User: How does an antibody grip a site where charged helices flank a short loop of glycine and aromatic residues? It has to accommodate acids, bases and exposed backbone within one small patch. The target is an HTH cro/C1-type domain-containing protein from Paenibacillaceae.

Target: MDKRILTLIGTRVREKRKERGLSQEELGEKAGFHFSYIGGVERSEKNITITNLQKIADALEVEIYELLISDNGYRTRSEKDEIIYIINQRLWTMSIRDLKKVIVFLKEIIGKKD

Starting Fv: VH: QVQLQESGPGLVKPSETLSLTCTVSGFSVSDGVLHWVRQAPGKGLEWLGVIFQDGGTYYNTPFTSRLTISVDTSKNQFSLKLSSVTAADTAVYYCARSHLGAFDHWGQGTLVTVSS VL: EIVLTQSPDFQSVTPKEKVTITCRASQSVGKSLHWYQQKPDQSPKLLIKHASTLESGIPSRFSGSGSGTDFTLTINSLEAEDAATYYCQQSRKSPRTFGQGTKLEIK

Reply: The structures and binding effects here are all model predictions, and experiments might show otherwise. HC and LC mark the antibody's heavy and light chains, each numbered sequentially.

User: HC G56, in CDR-H2, only grazes target H34. What does HC G56Y do?

Reply: Computed binding goes down sharply, and the starting design stays the parent. No reliable pose emerges, but the loop may need glycine's flexibility or lack room for a ring.

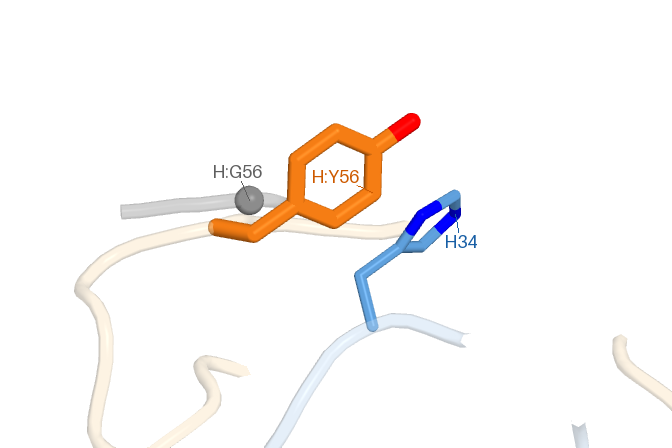
HC G56Y near target H34, with the old side chain gray, the new one orange and target residues blue. Here and below, any dashes link polar atoms that lie close in one sampled model; the discussion ignores those that don't recur across predictions.

User: HC L100 rests against target K30 and A59, and LC K93 against target E26. What about HC L100Y + LC K93H?

Reply: This design ranks far lower and is dropped. Its placement is uncertain, and the pair alone cannot show whether the bulkier ring, the lost charge or both are responsible.

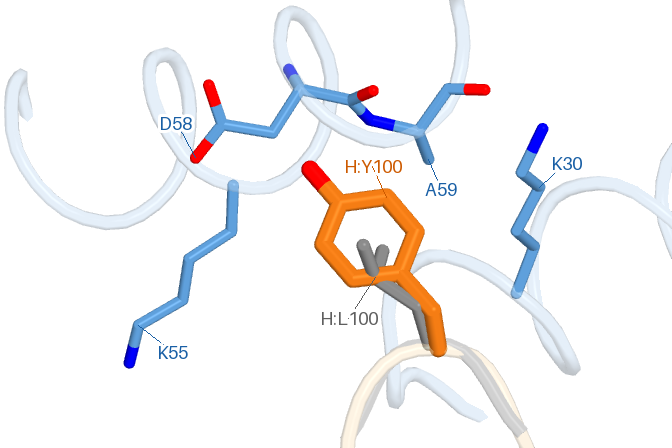
HC L100Y laid onto the parent's pose, with target K30, K55, D58 and A59.

User: HC F52 lies across target E29, G32, F33 and H34. How does HC F52D fare?

Reply: It is predicted to be severely damaging, with no dependable pose. Aspartate presumably gives up a broad packing surface while bringing negative charge close to target E29.

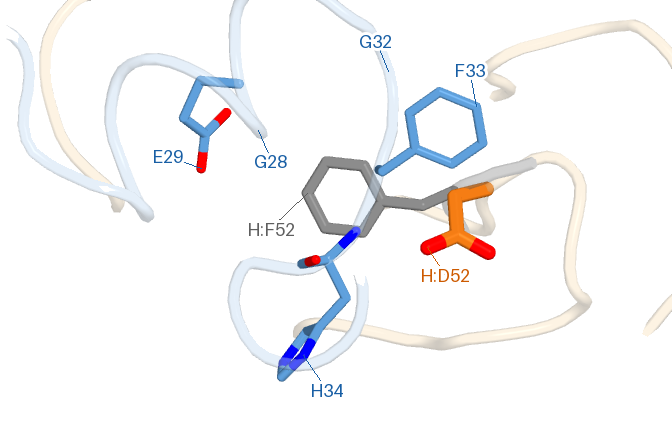
HC F52D laid onto the parent's pose, with target G28, E29, G32, F33 and H34.

User: Back at the leucine touching target K30 and A59, what happens with HC L100F alone?

Reply: The design ranks lower, so leucine stays. The new contacts are unclear, though a flat, rigid ring may fit between these helical residues less well than a branched chain.

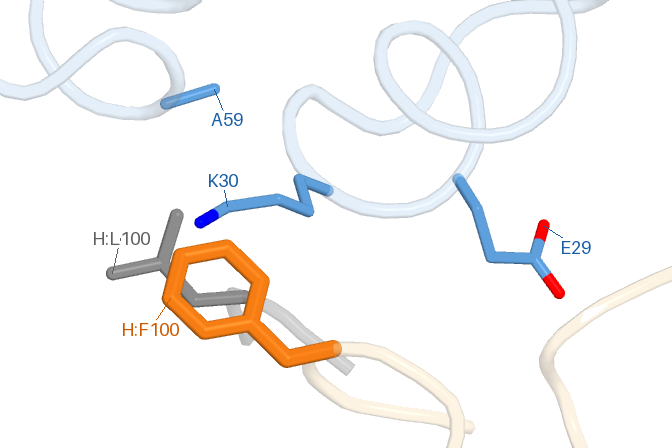
HC L100F with target E29, K30 and A59.

User: HC D54 touches target F33, H34 and Y37 and hydrogen bonds to the H34 backbone. What follows from HC D54F?

Reply: Computed binding goes down steeply, and the complex has no trustworthy arrangement. Phenylalanine cannot make that hydrogen bond, and aromatic neighbours apparently do not compensate.

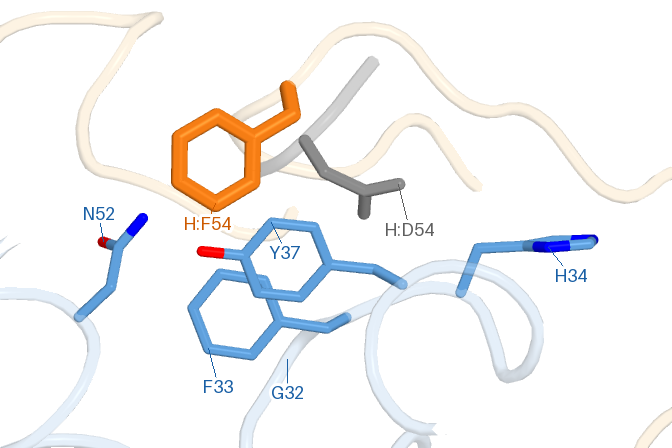
HC D54F laid onto the parent's pose, with target G32, F33, H34, Y37 and N52.

User: Consider HC F52Y + HC Y58H. The phenylalanine covers target E29 and G32 through H34, while the old tyrosine just brushes target E25.

Reply: The pair is predicted to be advantageous, and this design becomes the parent. HC Y52 keeps the packing and adds a hydrogen bond to target E29, while LC R96 gains one to that glutamate's backbone. HC H58 makes no lasting target contact. The new hydroxyl is a plausible cause, but neither change is tested alone.

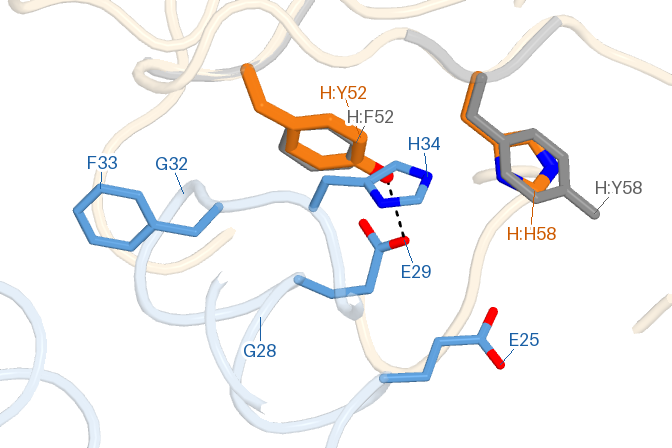
HC F52Y + HC Y58H with target E25, G28, E29, G32, F33 and H34.

User: LC S94 hydrogen bonds to target E29 through both backbone and side chain. What about LC S94E?

Reply: It ranks far below the parent and cannot be placed with confidence. The likely trouble is that a small hydrogen bond donor becomes a longer acid facing another acid.

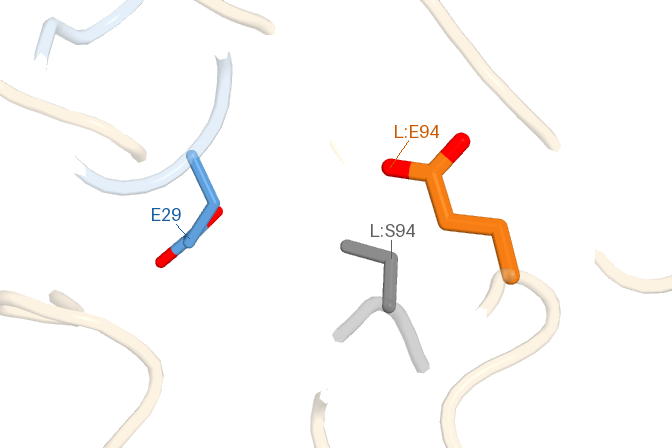
LC S94E with target E29.

User: HC T57 has only marginal contact with target H34. Does HC T57F matter?

Reply: Computed binding is essentially unchanged, and the parent keeps threonine. Phenylalanine also hardly reaches target H34, which suggests a position at the fringe of the interface.

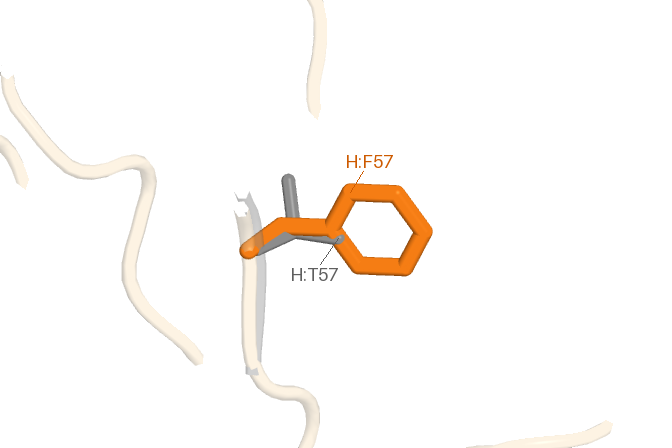
HC T57F, with no target residue close enough to be drawn.

User: HC Y52 hydrogen bonds to target E29 and covers the adjoining loop. How does HC Y52L compare?

Reply: Leucine is predicted to be highly damaging. No convincing pose results, but hydrophobicity alone seems insufficient here, since leucine has neither the flat face nor the hydroxyl.

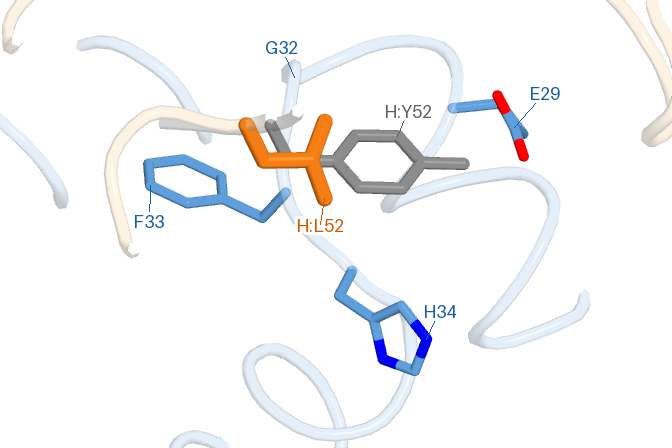
HC Y52L laid onto the parent's pose, with target E29, G32, F33 and H34.

User: LC R92, in CDR-L3, lies against target E26 and forms a salt bridge with it. What does LC R92L do?

Reply: Computed binding goes up, and the change is carried into the parent. Leucine still touches target E26, without the salt bridge. The contacts do not explain the gain, although an exposed ion pair may be worth little when water solvates both partners well.

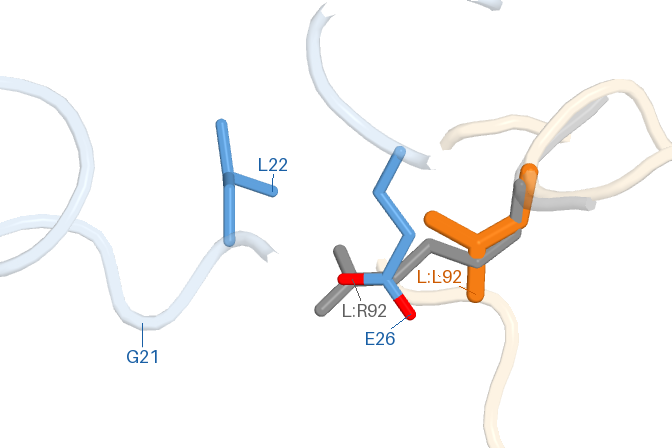
LC R92L with target G21, L22 and E26.

User: What about HC Y52N, replacing the ring that meets target E29, G32, F33 and H34?

Reply: That design ranks far lower, with its binding geometry unresolved. Asparagine can donate a hydrogen bond, but it is probably too short to reproduce tyrosine's reach and coverage.

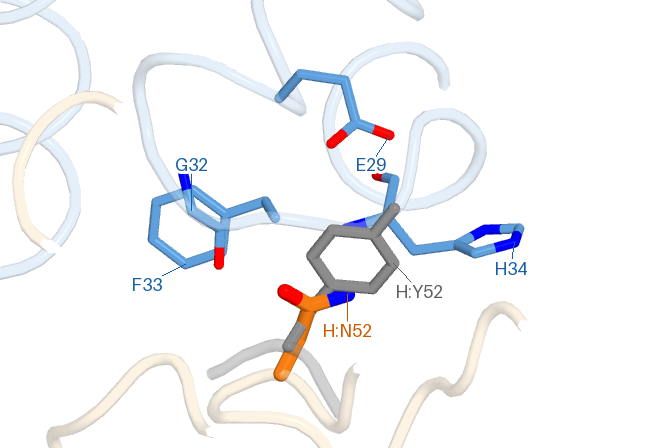
HC Y52N laid onto the parent's pose, with target E29, G32, F33 and H34.

User: And HC Y52Q, which puts a longer amide at those same contacts?

Reply: Again computed binding goes far down, and no pose is credible. Extra length is no substitute, which points to the aromatic face that phenylalanine and tyrosine share.

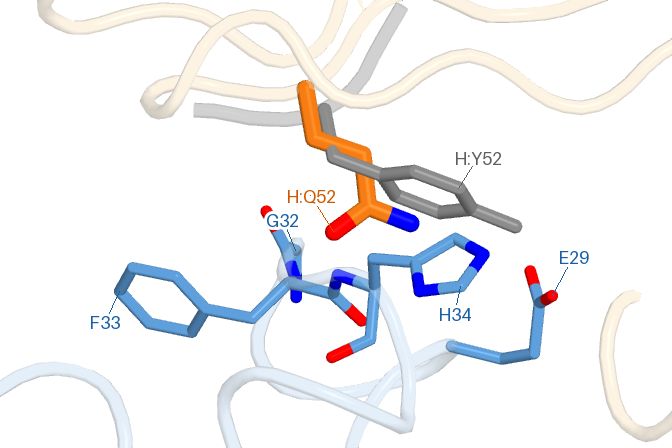
HC Y52Q laid onto the parent's pose, with target E29, G32, F33 and H34.

User: In the current parent, LC K93 both touches target E26 and forms a salt bridge with it. What does LC K93H do alone?

Reply: It is predicted to be strongly damaging, so lysine stays. Histidine still touches target E26, but the salt bridge disappears, as does the contact between HC L100 and target K30. With LC R92 already replaced, a mostly neutral histidine may leave that glutamate without a charged partner. This change could also have hurt the earlier pair, though that had a different parent.

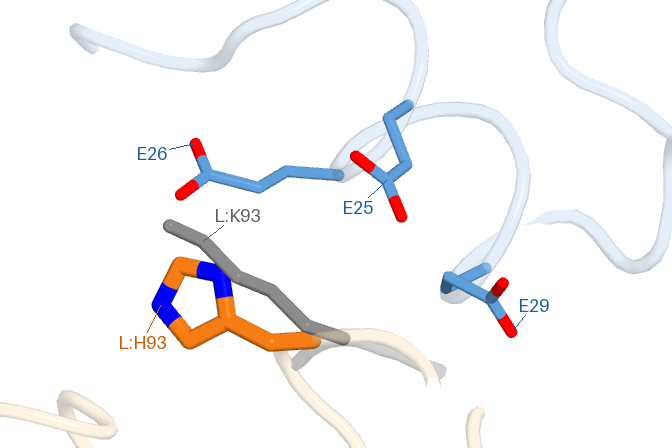
LC K93H with target E25, E26 and E29.

User: HC Q53 hydrogen bonds to target K55 and the backbones of target A31 and G32. It also pairs backbone to backbone with G32 and leans on F33 and K55. What happens with HC Q53L?

Reply: The design ranks higher and takes over as the parent. The side-chain hydrogen bonds are gone, but the backbone pairing survives, and leucine sits against target G32, F33 and K55. Nonpolar contact with the ring and the lysine's carbon chain may be worth more than polar bonds that must compete with water.

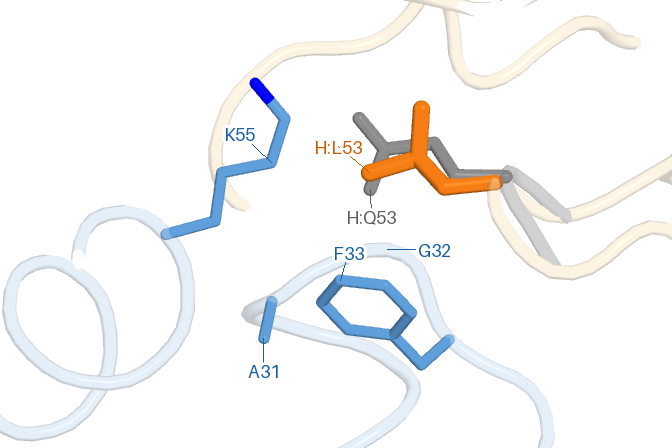
HC Q53L with target A31, G32, F33 and K55.

User: From that leucine, against target G32, F33 and K55, where does HC L53Y lead?

Reply: Tyrosine is predicted to be tolerated, ranking about level, and the parent keeps leucine. The backbone bond and packing persist and contact extends to target A31, while HC D54 stops packing against target H34. The gain and loss may offset each other.

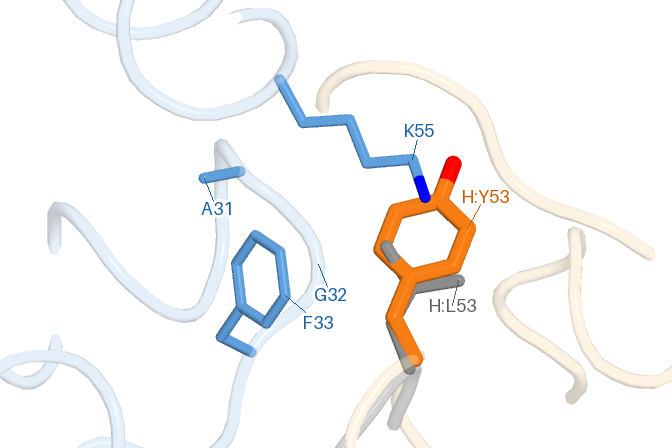
HC L53Y with target A31, G32, F33 and K55.

User: Which design is best overall?

Reply: The one carrying HC F52Y + HC Q53L + HC Y58H + LC R92L. It ranks far higher than the start, and its interface is predicted with confidence.

Final Fv: VH: QVQLQESGPGLVKPSETLSLTCTVSGFSVSDGVLHWVRQAPGKGLEWLGVIYLDGGTHYNTPFTSRLTISVDTSKNQFSLKLSSVTAADTAVYYCARSHLGAFDHWGQGTLVTVSS VL: EIVLTQSPDFQSVTPKEKVTITCRASQSVGKSLHWYQQKPDQSPKLLIKHASTLESGIPSRFSGSGSGTDFTLTINSLEAEDAATYYCQQSLKSPRTFGQGTKLEIK

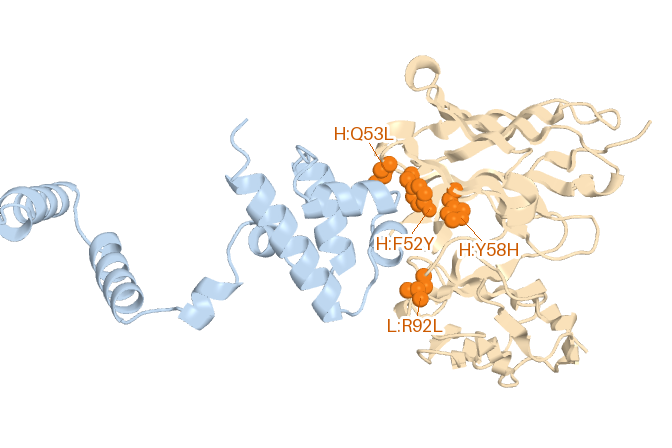
The whole final complex, with the target pale blue, the binder pale orange and side chains that differ from the start as orange spheres.

User: What does this target want from a binder?

Reply: Against the target's G32 to H34 loop, the predictions favor an aromatic ring at HC 52, with tyrosine also bonding to target E29. They favor leucine or tyrosine at HC 53, whose backbone pairs with target G32, and aspartate at HC 54 to meet the target H34 backbone. HC V33, never varied, adds contact with target G32, and leucine at HC 100 suits target K30, D58 and A59.

On the acidic helix, they favor lysine at LC 93 for target E26, with leucine beside it at LC 92. Target E29 is held by the small donor LC S94 and by LC R96, also never varied.

The predictions argue against nonaromatic residues at HC 52, bulky rings at HC 54, 56 or 100, an acid at LC 94, and giving up the positive charge at LC 93.